The target was a DUF3539 family protein from Cyanobacteriota.

Target sequence: MSETYLNHPTFGLLFRVCVVDENKELFTTLYAQRLFFLVTTRGDGITCEPIGRADARFLVENRLRVLRRMGQSQEYDQLVVIHQRTF

Starting minibinder sequence: NRKKTIPPRILYFGEPTKADMRQARRLARRVARRIRRALGDPDVKITIKPIPLGPGNISALDITVENQ

Modelled complex:
């Protein structure tokens, strides 16, 4: 999975943590005070919805469970590192 | 041993500013250092390719680091 960043006009550079759904991805800030955004991609643009740290952690841990069940070991290992670094 | 890496992409609302370009260059240098460490210090080439404004007023910079 390639590294993707989003330069938010208010919060600066965001890093993509993982896929959440077909058109939704989780992003976080790069600095010590972590903010989390659920980014939705539609045909007419991109929206960013702020979400809490606990909700973000749940989404990442849910994605890890999915990746393990699917046998996606490379993507799983990459996300484990991000999870440890982020939470 | 030569190995390709997947380039990072930075998405922007609107055109990147001069400050945004400085930030992108700093990120590119960090990515290059990471790749050199991972691949045993090969020579690398850094390219930043602008992607013009598209749907939703979103543009991008693609950062490519190639192992020589």
């Amino acid at each position: 999975m390639s590294e993707t960043y989003l330069n938010h006009p208010t919060f600066g550079l965001l890093f993509r943590v993982c896929v959440v759904d077909e058109n939704k991805e989780l992003f976080t800030t790069l600095y010590a005070q972590r903010l989390f955004f659920l980014v939705t991609t539609r045909g007419d643009g991109i929206t960013c919805e702020p979400i809490g740290r606990a909700d973000a952690r749940f989404l990442v841990e849910n994605r890890l469970r999915v990746l393990r069940r699917m046998g996606q070991s490379q993507e799983y290992d990459q996300l484990v590192v991000i999870h440890q670094r982020t939470f | 041993n030569r190995k390709k890496t997947i380039p990072p992409r930075i998405l922007y609302f609107g055109e990147p500013t001069k400050a945004d370009m400085r930030q992108a260059r700093r990120l590119a240098r960090r990515v290059a250092r990471r790749i050199r460490r991972a691949l045993g210090d090969p020579d690398v080439k850094i390219t930043i390719k602008p992607i013009p404004l598209g749907p939703g007023n979103i543009s991008a910079l693609d950062i490519t680091v190639e192992n020589q």

Every structure and every effect on binding described here came from computation, and none was measured in an experiment.

## Round 1: R2P and K4M

Neither R2, in a binder loop, nor K4, in its first strand, had a steady contact with the target. With R2P and K4M, the binder was predicted to underperform the starting design, which remained the running best. The variant could not be placed on the target with confidence, so no contacts explained the decline.

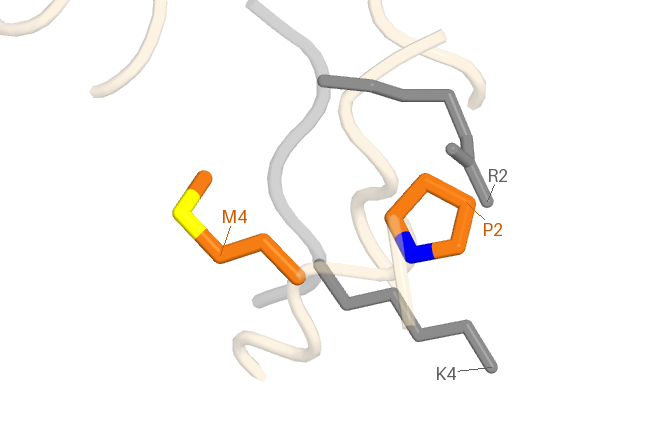
Binder substitutions R2P and K4M, with old side chains gray and new ones orange; target residues, blue in close-ups, were too distant to draw here. Each close-up shows one of several predicted models, with close polar atoms joined by dashes; the text goes by what most predictions agree on, which may be fewer bonds.

## Round 2: P7K and P50R

In the binder's first strand, P7 grazed target S2 and E3, while second-strand P50 had no lasting contact. The P7K and P50R variant was predicted to bind far better and became the running best. K7 only brushed target E3, and R50 found no partner. Binder Q23 traded packing on target L13 for a hydrogen bond to N7, binder R30 met target Y31, and binder I6 left target S2. Proline lacks a backbone NH, so its removal may have regularized either strand.

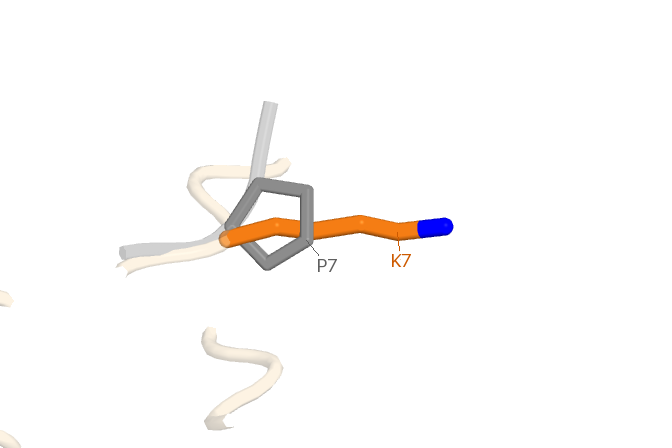
Binder substitution P7K, with no target residue near enough to draw.

## Round 3: Y12S and L27K

Binder Y12 rested against target N7, and L27, on the binder's helix, against target Y5. Modeling suggested that, upon Y12S and L27K, the binder lost much of its affinity, and both were dropped. S12 scarcely reached target N7, and binder R30 left target Y31, although K27 still packed against target Y5 and added a hydrogen bond to it. Losing the ring, partly burying a charge, or both could have been responsible.

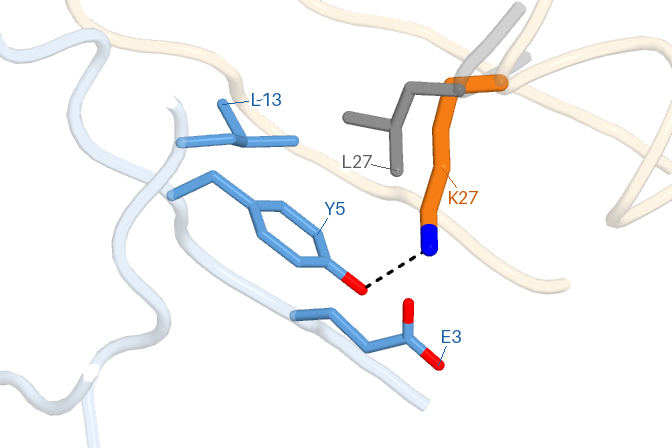
Binder substitution L27K with target E3, Y5 and L13.

## Round 4: K4M and P8V

In the binder's first strand, K4 had no steady partner and P8 lay against target Y5. With K4M and P8V, predicted affinity increased, and this variant became the running best. V8 kept the Y5 contact, while M4 made none. Binder K7 gained a backbone hydrogen bond with target E3, and binder I6 settled against target M1. Binder Q23 returned from target N7 to L13, and binder R30 left target Y31. Valine favors extended structure, so it plausibly helped the two chains pair over a longer stretch.

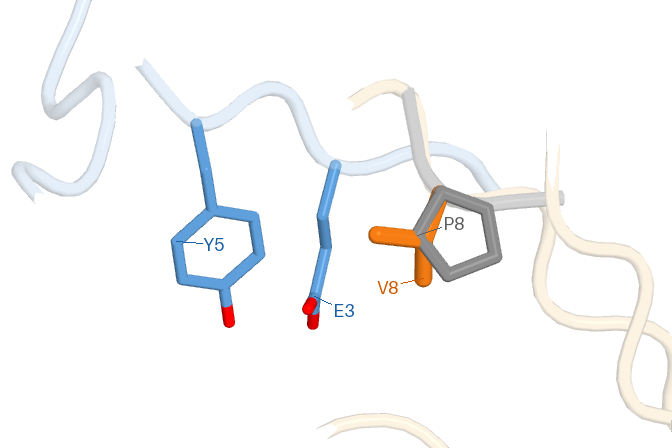
Binder substitution P8V with target E3 and Y5.

## Round 5: F13M and L27Y

Binder F13 sat on a nonpolar patch formed by target L6, P9 and I46, and binder L27 touched target Y5. Following F13M and L27Y, predicted binding was greatly reduced, and neither was kept. M13 only skimmed target P9, I46 and C48. Y27 stayed against target Y5 and hydrogen-bonded to it and to E3. The new bonds may have been poor compensation for losing an aromatic ring from the patch, though Y27 could have carried its own cost.

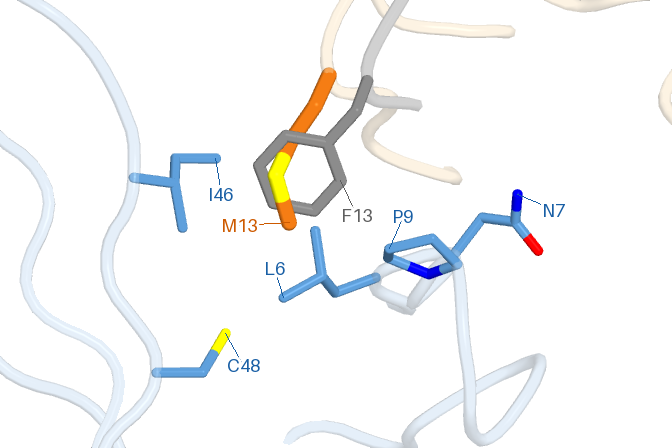
Binder substitution F13M with target L6, N7, P9, I46 and C48.

## Round 6: K7E and Y12F

Binder K7 paired through its backbone with target M1 and E3, while binder Y12 leaned on target N7. If K7E and Y12F were made, binding would probably be about the same, so the running best stood. E7 kept the backbone bonds and added packing against target S2, and F12 still covered N7. Apparently neither the positive charge nor the tyrosine hydroxyl was essential.

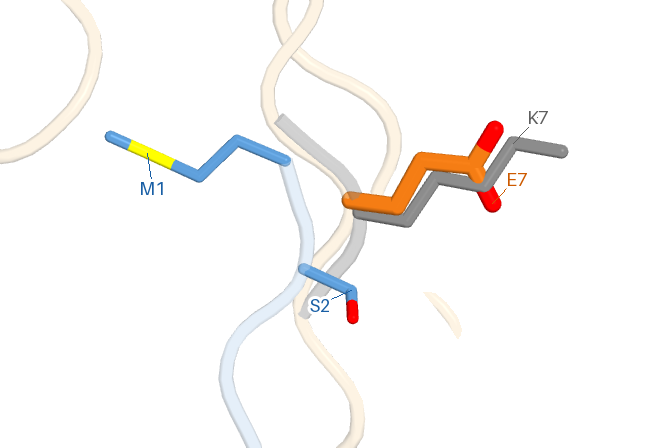
Binder substitution K7E with target M1 and S2.

## Round 7: Q23T and R34E

From the binder's helix, Q23 touched target L13 and R34 formed a salt bridge with target E3. Carrying Q23T and R34E, the binder was predicted to underperform the running best and was set aside. T23 hardly reached L13, and E34 had no stable contact. Replacing a complementary charge with a like charge was a likely cost, perhaps compounded by the shorter threonine.

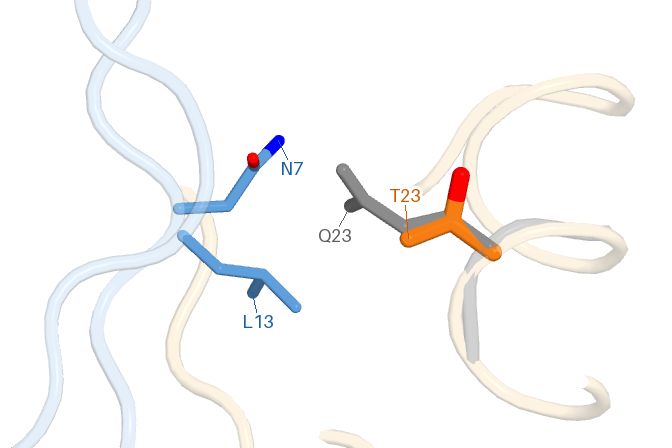
Binder substitution Q23T with target N7 and L13.

## Round 8: I6Y and I10H

Binder I6 and I10 packed against target M1 and Y5, respectively. For the I6Y and I10H variant, computed binding was far worse, and the pair was discarded. Y6 lost hold of the target, whereas H10 touched target Y5 and L13 and hydrogen-bonded to N7. Binder K7 lost its backbone bonds to target M1 and E3, and binder D20 its hydrogen bond to target N7. Fraying of the paired strands and competition for N7 may have outweighed the added contacts.

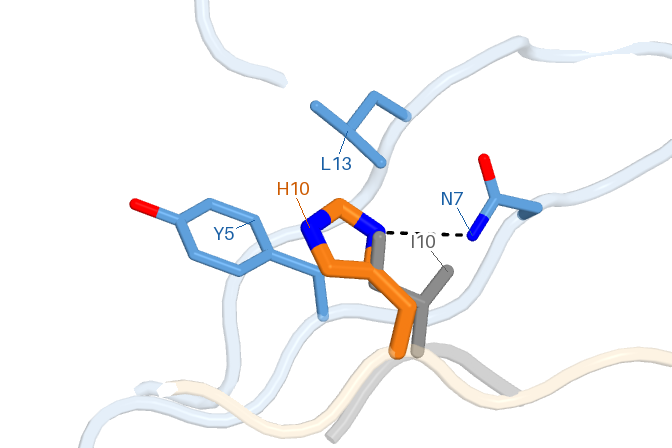
Binder substitution I10H with target Y5, N7 and L13.

## Round 9: K49S and P55I

K49, in the binder's second strand, had no steady contact, and its loop residue P55 grazed target G43. Modeling suggested that the binder retained its affinity upon K49S and P55I, and neither was adopted. I55 lay against target T41 and G45, but this peripheral packing seemed to add little.

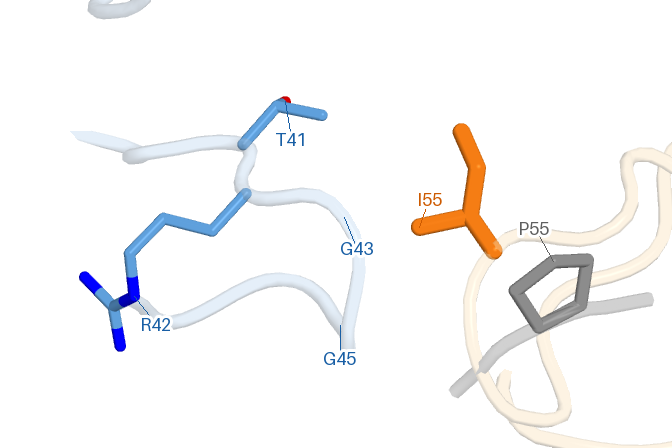
Binder substitution P55I with target T41, R42, G43 and G45.

## Round 10: L11Y and F13W

Binder L11 made backbone hydrogen bonds with target Y5 and N7 and touched L6, while binder F13 covered target L6, P9 and I46. With L11Y and F13W, predicted affinity roughly matched that of the running best, which stayed in place. All these contacts persisted, and Y11 also reached target T4. This face of the strand appeared to accept larger aromatic rings without rewarding them.

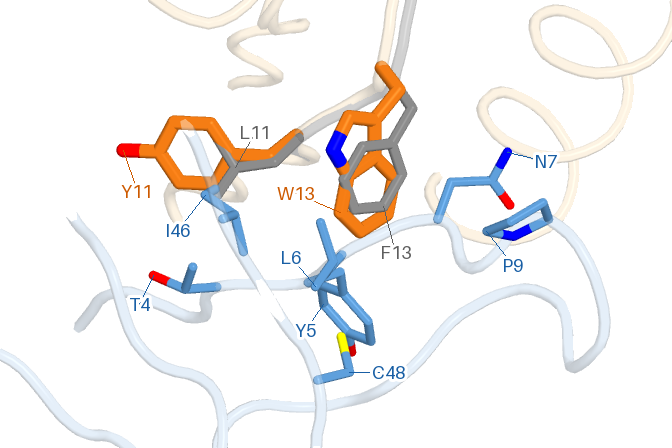
Binder substitutions L11Y and F13W with target residues including T4, L6, P9 and I46.

## Round 11: L27F and R34M

Binder L27 rested on target Y5, and binder R34 paired with the charge of target E3. Following L27F and R34M, modeled binding was sharply reduced, and both were rejected. Neither new residue held a steady contact. Binder I10 also parted from target Y5, and binder D20 from target N7. The bulkier ring, the missing salt bridge, or both may have unseated the helix.

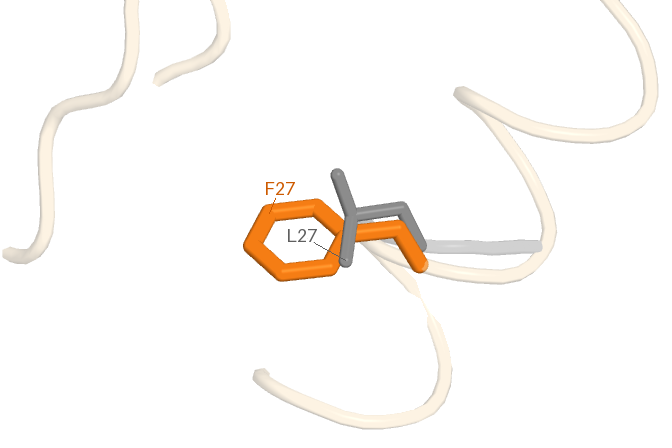
Binder substitution L27F, with the old binder laid onto the new pose and no target residue near enough to draw.

## Round 12: Q23E and I58G

Binder Q23 touched target L13, and I58, in the binder's third strand, met target I46. If Q23E and I58G were made, binding would probably be compromised, so the running best was retained. E23 preserved the L13 contact, but G58 had no side chain to reach I46. Lost nonpolar packing was a plausible cause, although the new charge could not be excluded.

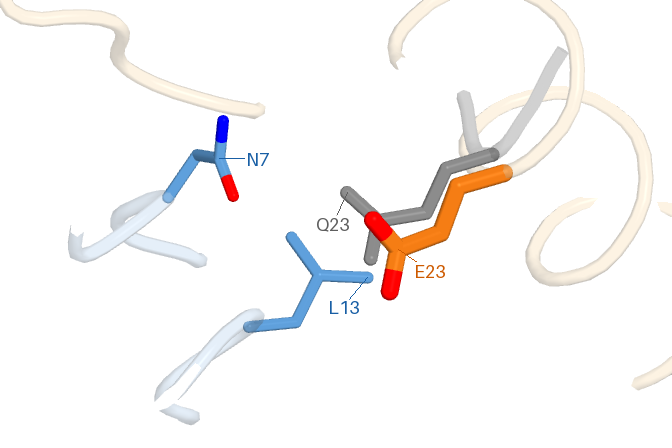
Binder substitution Q23E with target N7 and L13.

## Round 13: L11Y and Q23S

Binder L11 paired with target Y5 and N7 and lay against L6, and binder Q23 contacted target L13. With L11Y and Q23S, the binder was predicted to perform like the running best and did not replace it. Y11 again kept its contacts and added target T4, while S23 only brushed L13. Close packing from binder position 23 seemed dispensable, unless the tyrosine offset its loss.

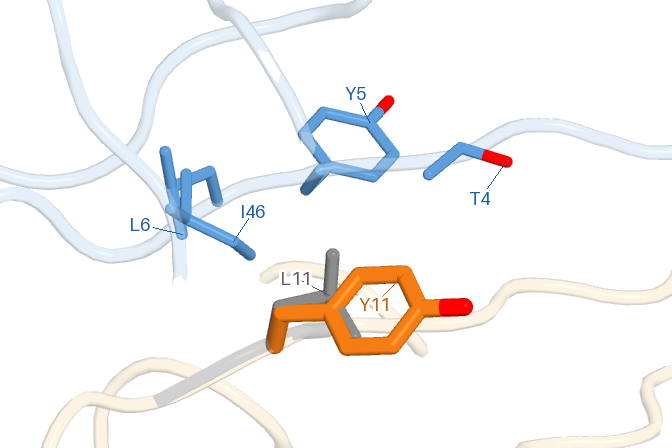
Binder substitution L11Y with target T4, Y5, L6 and I46.

## Round 14: K7R and V31L

The backbone of binder K7 bonded to target M1 and E3, whereas V31, in the binder's helix, had no regular target contact. The K7R and V31L variant was predicted to bind far worse and was abandoned. R7 kept the backbone bonds and L31 gained no partner, but binder I6 slipped off target M1. These contacts hardly explained so large a loss; the larger leucine might have disturbed the binder's own packing.

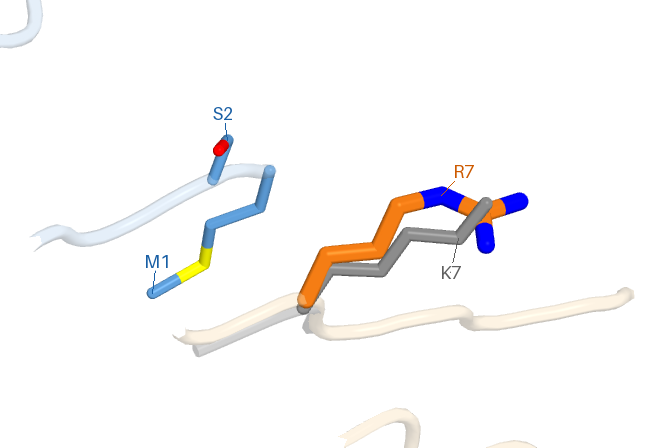
Binder substitution K7R with target M1 and S2.

## Round 15: R2P and M4K

Neither R2 nor M4 of the binder engaged the target steadily. Upon R2P and M4K, the binder retained its modeled affinity, and the running best kept R2 and M4. The new residues likewise had no partners. Tolerance of the restored lysine suggested that P8V had mattered more than K4M in round 4, although P8V was never tested alone.

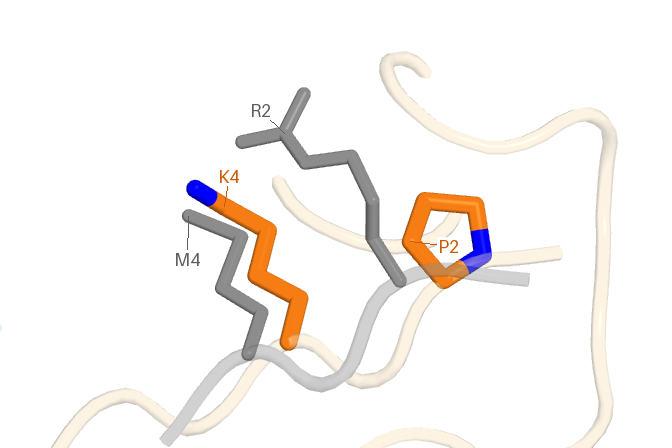
Binder substitutions R2P and M4K, with no target residue close enough to draw.

## Round 16: Y12G and F13D

Binder Y12 covered target N7, and binder F13 occupied the patch of target L6, P9 and I46. With Y12G and F13D, predicted affinity fell far below that of the running best, and neither was carried forward. Both positions lost contact and the pose shifted, with binder T5 taking over backbone bonds to target M1 and E3. The two rings had probably helped hold the strand in register, a task unsuited to flexible glycine and charged aspartate.

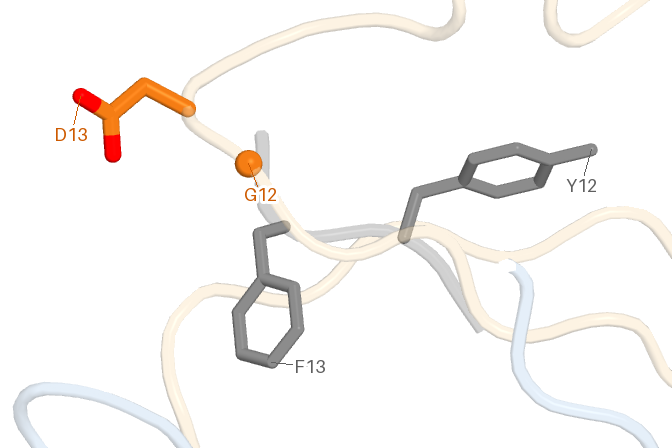
Binder substitutions Y12G and F13D, with the old binder laid onto the new pose and no target residue near enough to draw.

## Round 17: I10V and I58G

Binder I10 lay against target Y5, and binder I58 against target I46. Following I10V and I58G, predicted binding was reduced, and the running best stood. V10 still touched Y5, while G58 again lost I46. A second decline with I58G strengthened the case for isoleucine there, whether for its packing or its support of the third strand, without isolating its effect.

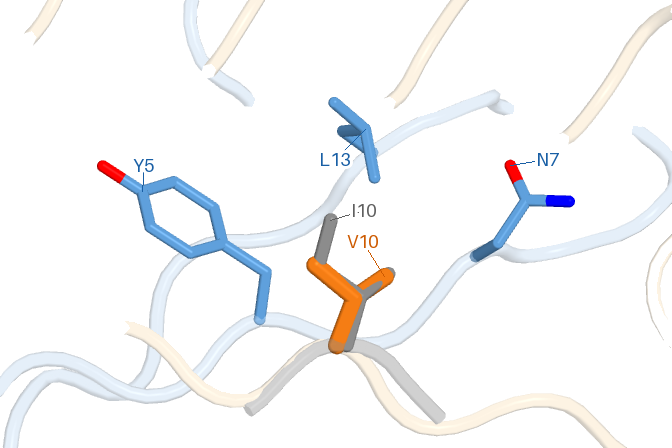
Binder substitution I10V with target Y5, N7 and L13.

## Round 18: T5E and R9Y

Binder T5 grazed target M1, and binder R9 made backbone hydrogen bonds with target E3 and Y5. If T5E and R9Y were made, binding would probably be little changed, and neither was taken up. E5 remained marginal, and Y9 kept the backbone bonds while adding packing against target T4. Binder position 9 seemed to contribute chiefly through its main chain.

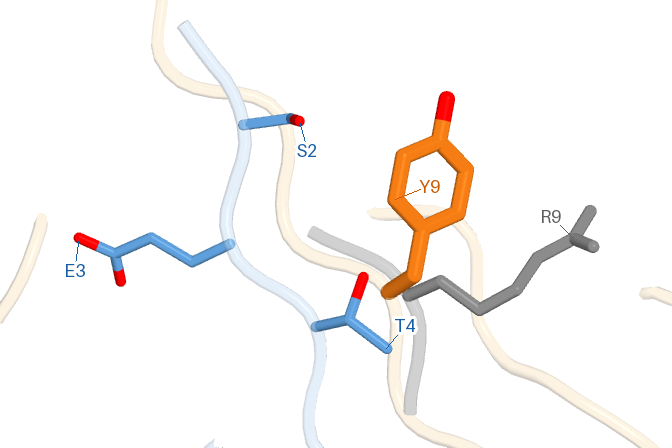
Binder substitution R9Y with target S2, E3 and T4.

## Round 19: Q23M and P55Q

Binder Q23 rested on target L13, and binder P55 lightly touched target G43. With Q23M and P55Q, the binder was predicted to underperform the running best, and both were dropped. Neither new residue kept a steady contact. Because other replacements at both positions had been tolerated, the lost contacts offered only a tentative explanation.

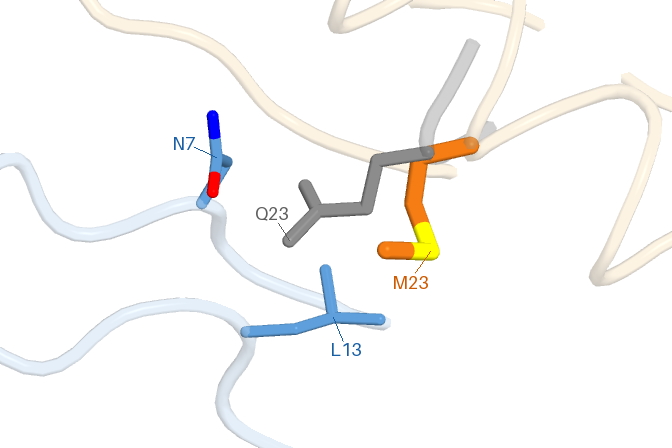
Binder substitution Q23M with target N7 and L13.

## The final design and the target's preferences

The best design overall came from round 4. It carried K4M, P7K, P8V and P50R, had a confidently modeled interface, and was predicted to bind far better than the starting design.

Final sequence: NRKMTIKVRILYFGEPTKADMRQARRLARRVARRIRRALGDPDVKITIKRIPLGPGNISALDITVENQ

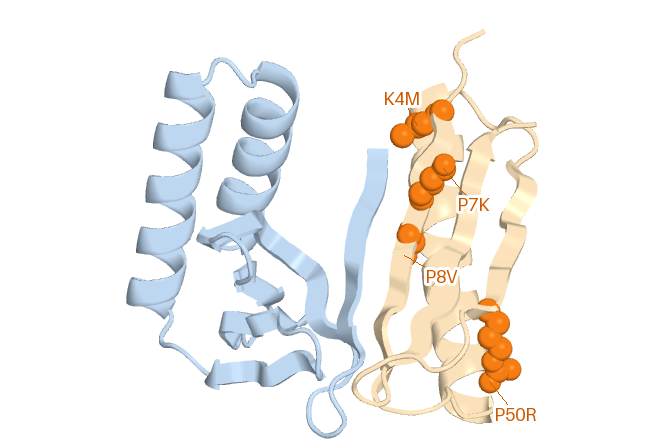
The whole final complex, with the target pale blue, the binder pale orange and the side chains that differ from the start as orange spheres.

The predictions favored a binder strand whose positions 7, 9 and 11 paired through the backbone with target M1, E3, Y5 and N7. Side chains at these positions could vary, and the best design had no proline at 7 or 8. Between and around them, the favored residues were aliphatic at binder 6 against target M1, aliphatic at 8 and 10 against target Y5, and aromatic at 12 against target N7. Phenylalanine or tryptophan at binder 13 suited the patch of target L6, P9 and I46.

Beyond that strand, the predictions favored keeping binder D20 for its hydrogen bond to target N7, binder L27 against target Y5, binder R34 opposite target E3, and binder I58 against target I46. The changes to avoid, each judged only as part of a pair, were removing the rings at binder 12 and 13, the positive charge at 34 or the side chain at 58, and introducing tyrosine at 6, histidine at 10, or longer or bulkier residues at 27 and 31. Extra contacts elsewhere did not rescue predicted binding once this core was disturbed.